# Side-chain changes in a minibinder against a Rokubacteria peptidase domain protein

The target is a peptidase S24/S26A/S26B/S26C domain-containing protein from unclassified Candidatus Rokubacteria.

Target sequence: MIDLLRDVLAREGACWVREASPSMAPLVRPGDELCLTPVPPARLRAGALVGYRRADRLVVHRVLARRRAFVVTKGDALGDPDSPVAWEDVVGRVVALRTPAGRRVDLAAFPWPLLDRALAVLAVVGARFEPGGPAWKALRAPFHLVARLARGAR

Starting binder sequence: DDDDEVDAFSARVLYDWARAPYARNERRLERLRRRADEGGDGSEEEREEMREAESRLKVIAKLIAALREELQ

Here is the predicted structure of the unmutated complex.
Amino acid sequence: MIDLLRDVLAREGACWVREASPSMAPLVRPGDELCLTPVPPARLRAGALVGYRRADRLVVHRVLARRRAFVVTKGDALGDPDSPVAWEDVVGRVVALRTPAGRRVDLAAFPWPLLDRALAVLAVVGARFEPGGPAWKALRAPFHLVARLARGAR
Amino acid sequence: DDDDEVDAFSARVLYDWARAPYARNERRLERLRRRADEGGDGSEEEREEMREAESRLKVIAKLIAALREELQ
């Protein structure tokens, strides 16, 4: 499956995939479709949503930091970061989402470069707190606001 | 060439940051193991929590190791 996805991206420049996981809630929710495009390492900025290969699966999480040999990622809804993601496992960047109700959100357009960065900083700050605890929940408010503004009604 | 221009978080900052979730999961696992050693019920939920904590420790440890290697 991942090899086919890579071939489609190389040939067509974009591919829509369905999100099954709640790990990027509230912005990305199960049932959404995500548009992946190829991304050179130099253009994968902190805050961007990245698709990467983990075993036989595609994982879509937020970039917290770029390192020379790997990418640091985390799901917005998760408390802990991921294992380091080798650059060879990066499949693409998410540039759009489409809700089951048909709403399309262009995640590459202004102001998303700024919002992405802010959410990544909050994710780093939030990792110091117990998931589900009061401080963690308070740091979630910007994530919920951004999602509400982007998605509107479900 | 800007591949050496990492984002605002240096390897040292990220290494120190990753230790917080590691310590949190370590304390959680210690509590769960202590409960089991004291003749705990061994509920399926408790066993799942232990496996989850162990898995999270392994995941975070890989990240810490990768960051440590960069610092050397």

All structures and binding outcomes described here are computed, and none has been measured.

## 1. Binder position 4

Changing aspartate 4 to tyrosine is predicted to be affinity-neutral. The aspartate, early in the binder's first helix, has no steady partner, and the tyrosine only grazes target Arg66. The starting design is retained.

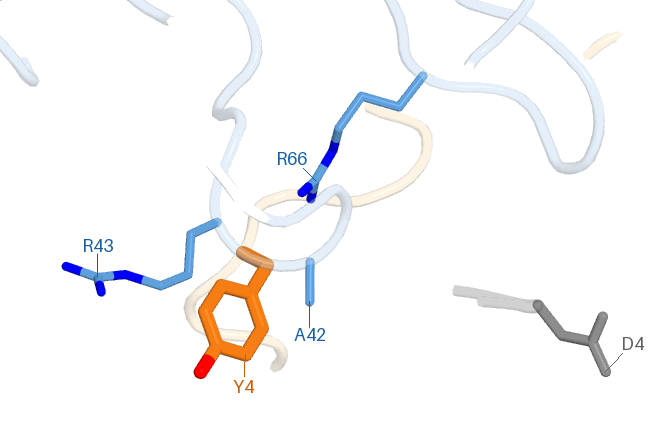
Aspartate 4 to tyrosine near target Ala42, Arg43 and Arg66, with the old binder overlaid on the new pose (old side chain gray, new orange, target residues blue). Here and below, any dashes link polar atoms that lie close in one sampled model; the text counts only contacts that most of the models share.

## 2. Binder position 56

The model indicates that arginine 56 to glycine leaves the interface as strong as before. This second-helix position loses its salt bridge to target Asp80, which suggests that the bridge contributes little. The change is not kept.

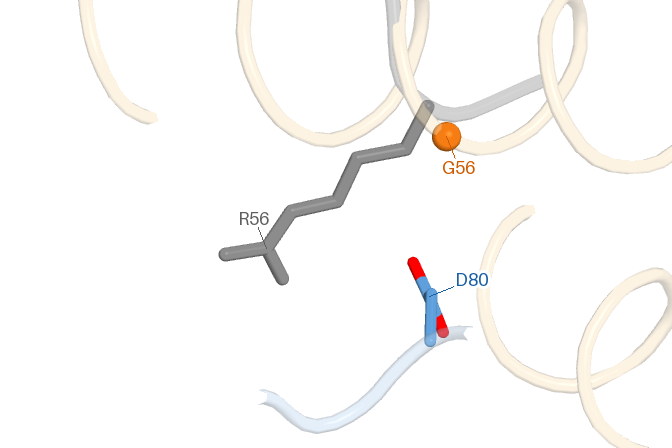
Arginine 56 to glycine beside target Asp80.

## 3. Binder position 9

One would expect the phenylalanine 9 to leucine variant to bind more tightly than the starting design. Leucine keeps the backbone hydrogen bond to target Arg67 but gives up packing against target Val121 and Val124. Binder Trp17 now reaches target Arg128, while binder Arg24 meets target Phe129 and loses its bond to target Gly79. The smaller side chain may let the first helix settle differently. Leu9 is carried forward.

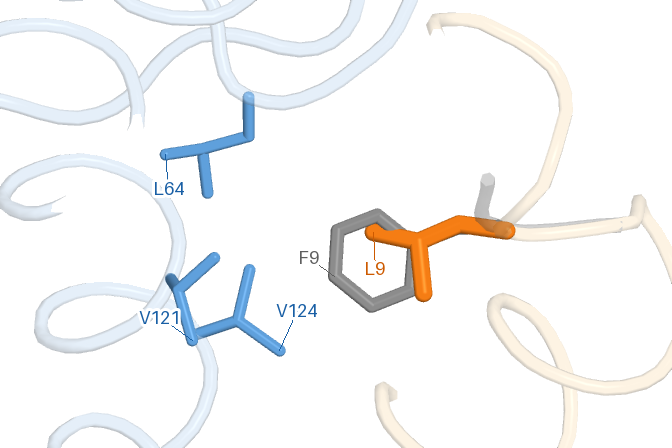
Phenylalanine 9 to leucine with target Leu64, Val121 and Val124.

## 4. Binder positions 5 and 70

In the modelled complex, the variant combining glutamate 5 to aspartate and glutamate 70 to tyrosine binds far less favorably than the best design so far. Asp5 merely brushes target Arg66. Tyr70 contacts the target loop from Arg67 to Phe70 but cannot keep the salt bridge to Arg67, and binder Leu14 loses its packing. Losing the charge pair may be responsible, although the tyrosine is not tested alone.

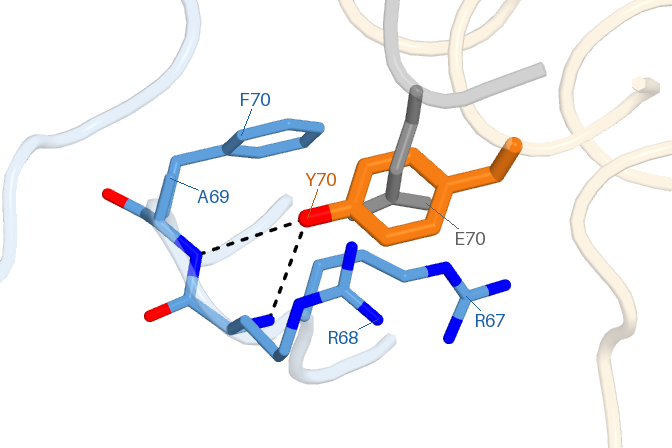
Glutamate 70 to tyrosine against target Arg67, Arg68, Ala69 and Phe70.

## 5. Binder position 4

The predicted effect of aspartate 4 to tyrosine, now alongside Leu9, is that binding gets neither stronger nor weaker. The ring this time rests against target Arg66, which also pairs with binder Asp7, but these additions bring no evident benefit.

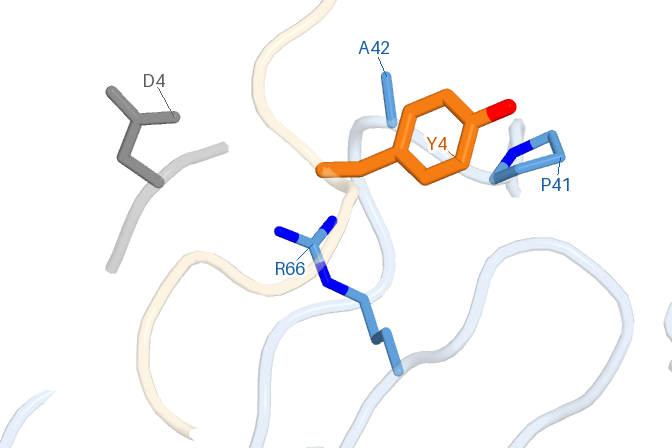
Aspartate 4 to tyrosine near target Pro41, Ala42 and Arg66, with the old binder overlaid on the new pose.

## 6. Binder position 21

Proline 21 to aspartate is predicted to be strongly affinity-reducing. The proline lies against target Pro81, but the variant cannot be placed reliably, so its contacts are unknown. Plausibly, a carboxylate both removes nonpolar packing and repels nearby target Asp80.

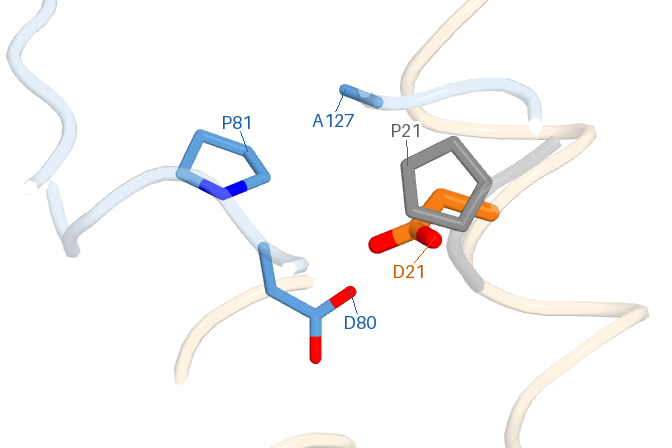
Proline 21 to aspartate, overlaid on the earlier design's pose, with target Asp80, Pro81 and Ala127.

## 7. Binder positions 3 and 59

According to the model, aspartate 3 to tyrosine with valine 59 to isoleucine leaves the strength of the interface intact. Position 3 loses a marginal contact with target Arg66. Isoleucine meets the same target residues as valine, Asp82 and Ser83, so its extra carbon appears to add little.

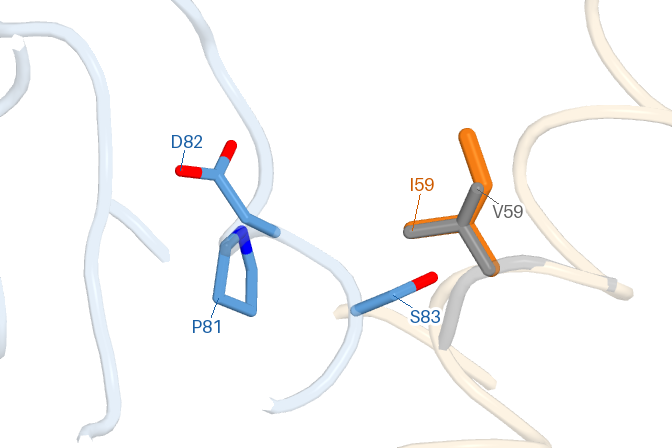
Valine 59 to isoleucine beside target Pro81, Asp82 and Ser83.

## 8. Binder positions 14 and 24

With leucine 14 to alanine and arginine 24 to valine, one would expect binding about as tight as in the best design so far. Ala14 loses contact with target Ala65 and Arg67. Val24 still touches target Phe129 and Glu130, but forfeits the salt bridge to target Asp80 and the hydrogen bond to target Ala127. The contacts do not explain why these losses are tolerated.

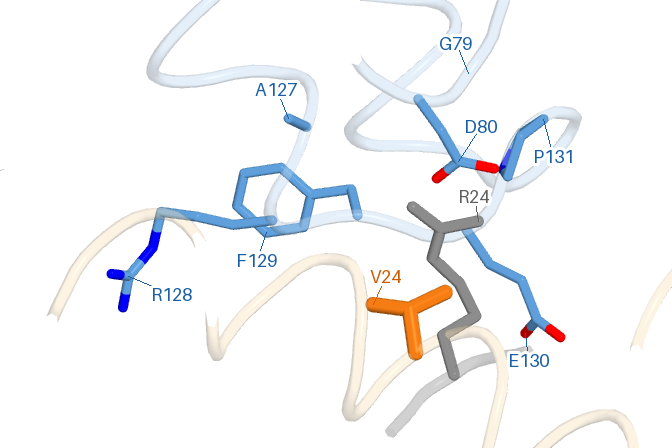
Arginine 24 to valine among target Gly79, Asp80 and Ala127 to Pro131.

## 9. Binder positions 20 and 21

In the computed complex, alanine 20 to glutamine with proline 21 to lysine gives less favorable binding than the best design so far. Position 20 stays at the margin of the interface. Lys21 keeps the contact with target Pro81 and adds target Ala127 and the Gly79 backbone, yet binder Leu9 and Leu14 both lose their hold on target Arg67. Replacing the proline may alter the shape of the helix and displace these distant contacts.

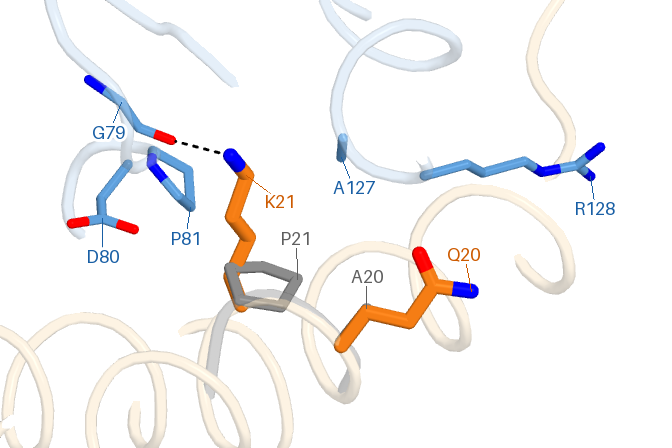
Proline 21 to lysine and alanine 20 to glutamine near target Gly79, Pro81, Ala127 and Arg128.

## 10. Binder positions 24 and 58

The expected effect of arginine 24 to lysine with lysine 58 to arginine is stronger binding. Lys24 keeps the salt bridge to target Asp80 and hydrogen-bonds to the target backbone at Gly79, Ala127 and Phe129, where arginine reaches only Ala127. Binder Arg31 also pairs with target Glu130. Position 58 has no steady contact before or after, so the fit of the compact ammonium group among backbone carbonyls is the likelier cause, though it is not isolated. Both changes are carried forward.

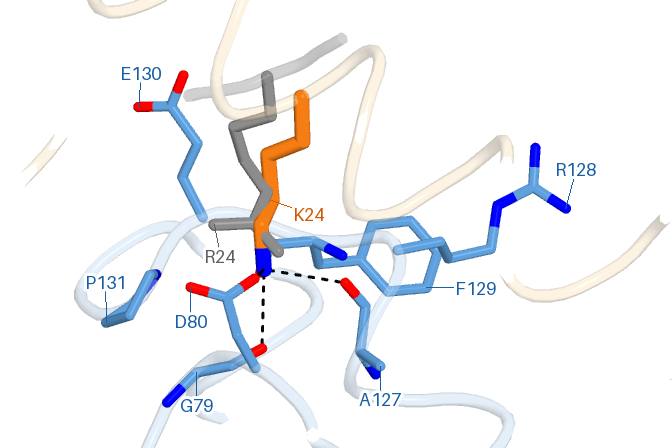
Arginine 24 to lysine among target Gly79, Asp80, Ala127, Phe129 and Glu130.

## 11. Binder position 5

On its own, glutamate 5 to aspartate is predicted to be affinity-neutral. Neither acid engages the target steadily, which points to position 70 as the source of the loss in variant 4.

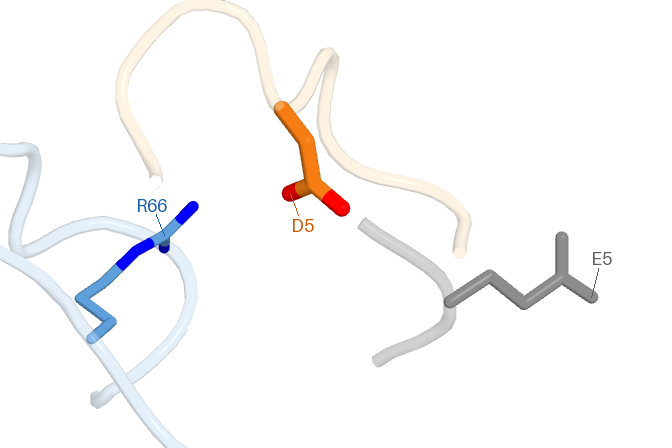
Glutamate 5 to aspartate near target Arg66, with the old binder overlaid on the new pose.

## 12. Binder positions 24 and 66

The model indicates that lysine 24 to alanine with alanine 66 to proline greatly weakens the interface. Ala24 loses all the lysine's contacts. Pro66 keeps target Phe70 but loses target Pro84, and binder Leu67 parts from target Phe70. Both the missing polar network and a proline-distorted second helix could contribute.

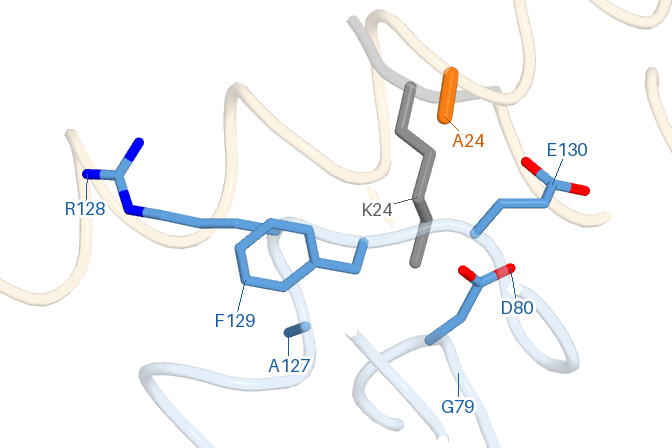
Lysine 24 to alanine among target Gly79, Asp80 and Ala127 to Glu130.

## 13. Binder positions 17 and 20

One would expect tryptophan 17 to tyrosine with alanine 20 to tryptophan to give weaker binding than the best design so far. Tyr17 retains much of the packing but loses target Val72 and the hydrogen bond to the target's Val124 backbone. Trp20 spreads from target Arg128 onto Ala127, while binder Lys24 loses two of its bonds to the target backbone. The smaller ring may fill its site less well, or the added bulk may disturb the lysine.

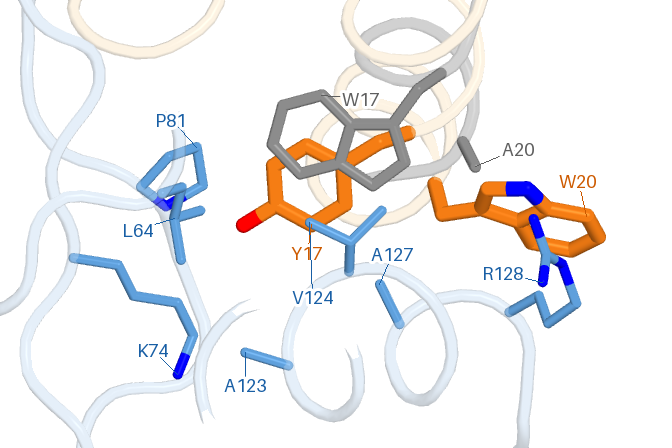
Tryptophan 17 to tyrosine and alanine 20 to tryptophan with target Leu64, Pro81, Val124, Ala127 and Arg128.

## 14. Binder positions 10 and 14

In the modelled complex, the variant with serine 10 to glutamate and leucine 14 to tryptophan binds more favorably than the best design so far. Glu10 forms a salt bridge with target Arg67, which serine only skims. Trp14 keeps target Ala65 and exchanges Arg67 for the target's nonpolar Leu64 and Val124, while binder Asp7 pairs with target Arg68. Better charge matching and broader hydrophobic packing may both help. The two changes are carried forward together.

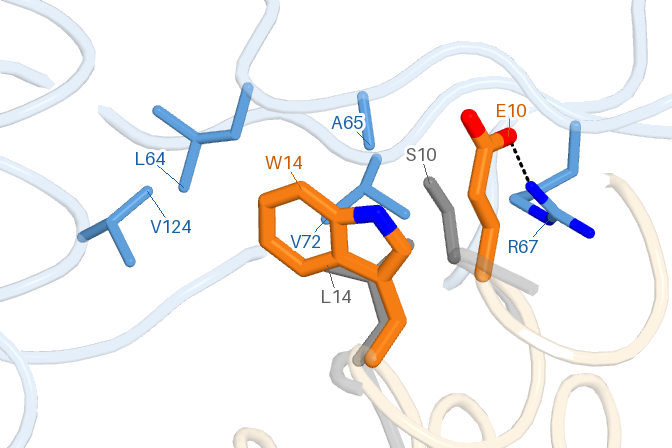
Leucine 14 to tryptophan and serine 10 to glutamate with target Leu64, Ala65, Arg67, Val72 and Val124.

## 15. Binder positions 5 and 56

The predicted effect of glutamate 5 to aspartate with arginine 56 to asparagine is that binding stays about the same. Position 5 remains without a steady partner, and position 56 trades packing against target Asp80 for a hydrogen bond to it, apparently an even exchange.

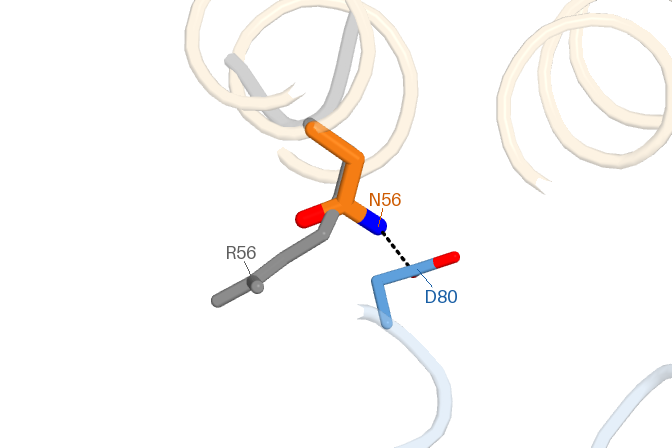
Arginine 56 to asparagine beside target Asp80.

## 16. Binder position 11

Alanine 11 to isoleucine is predicted to be affinity-reducing. Both residues scarcely reach target Arg67. However, binder Asp7 loses its bonds to that arginine and binder Asp4 its salt bridge to target Arg68, although binder Glu70 gains a bond to the latter's backbone. A β-branched residue, less suited to helices than alanine, may unsettle this acidic stretch.

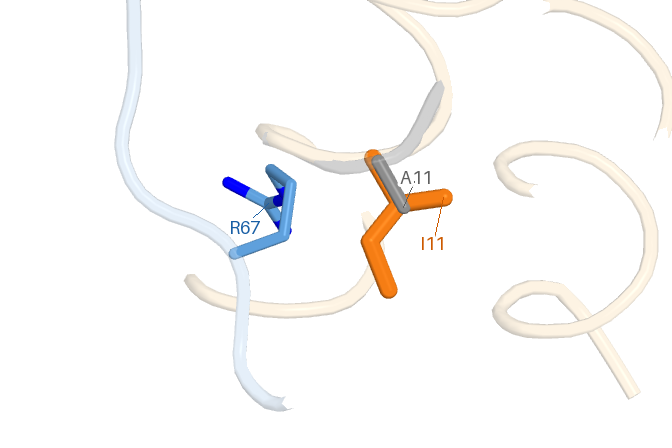
Alanine 11 to isoleucine near target Arg67.

## 17. Binder positions 5 and 62

According to the model, glutamate 5 to aspartate with lysine 62 to aspartate leaves the interface intact. Position 5 again has no steady contact. Position 62 only skirts target Ser83 and Pro84 with either charge, which probably explains the tolerance.

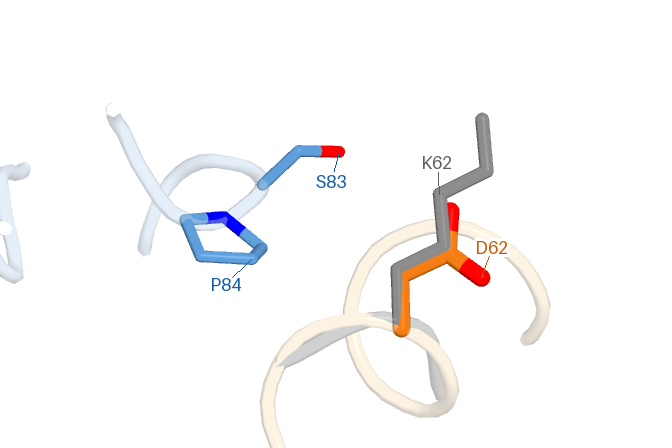
Lysine 62 to aspartate near target Ser83 and Pro84.

## 18. Binder positions 28 and 56

One would expect arginine 28 to tyrosine with arginine 56 to asparagine to give binding about as tight as the best design so far. Either residue at position 28 just grazes target Glu130, and position 56 largely withdraws from target Asp80, again appearing dispensable. Neither change is kept.

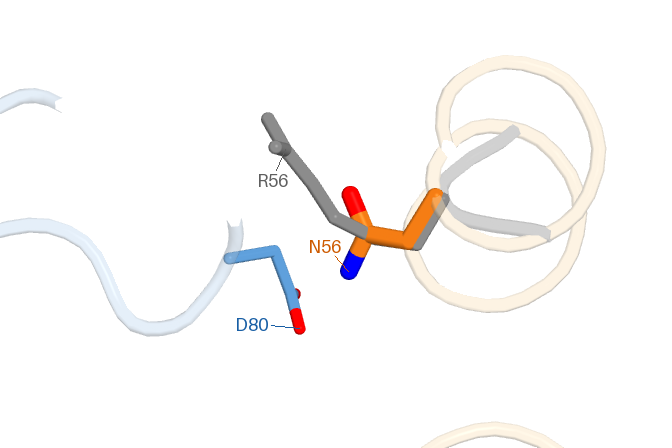
Arginine 56 to asparagine with target Asp80.

## What the predictions favor

The best design overall is variant 14, which carries Leu9, Glu10, Trp14, Lys24 and Arg58. It is predicted to bind far better than the starting design, with a confidently modelled interface.

Final binder sequence: DDDDEVDALEARVWYDWARAPYAKNERRLERLRRRADEGGDGSEEEREEMREAESRLRVIAKLIAALREELQ

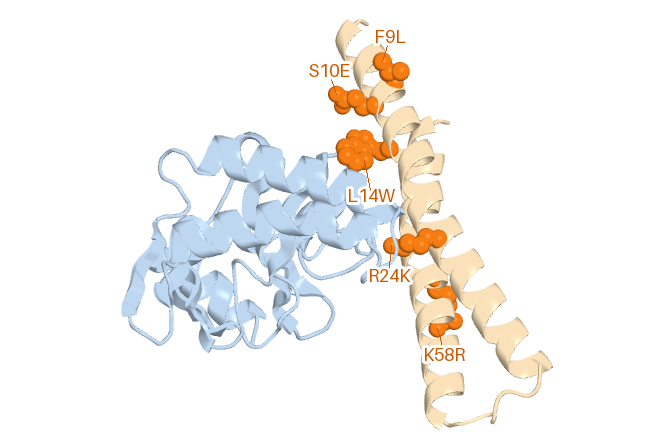
The final complex, with the target pale blue, the binder pale orange and the side chains that differ from the start as orange spheres.

The predictions favor large aromatic residues in the middle of the binder's first helix, where Trp14 and Trp17 together cover target Leu64, Ala65, Val72, Pro81, Val124 and Ala127. Leucine is preferred to phenylalanine at binder position 9. On the second helix, Leu63, Ala66 and Leu67 add nonpolar packing around target Phe70, Val72, Pro81 and Pro84, although none is tested alone.

Complementary charges flank this core. Acids at binder positions 4, 7, 10 and 70 pair with target Arg67 and Arg68. At the other end, the favored design places Lys24 between target Asp80 and three backbone carbonyls, though an earlier variant with valine there matches one with arginine.

The predictions argue against isoleucine at binder position 11 and against replacing Pro21 with aspartate. From paired changes, they also disfavor binder Lys21 with Gln20, Tyr17 with Trp20, Ala24 with Pro66, and probably tyrosine in place of Glu70. The changes tried at binder positions 3, 5, 28, 56, 59 and 62 offer no predicted gain, nor does tyrosine at position 4, tested before that aspartate acquires its salt bridge.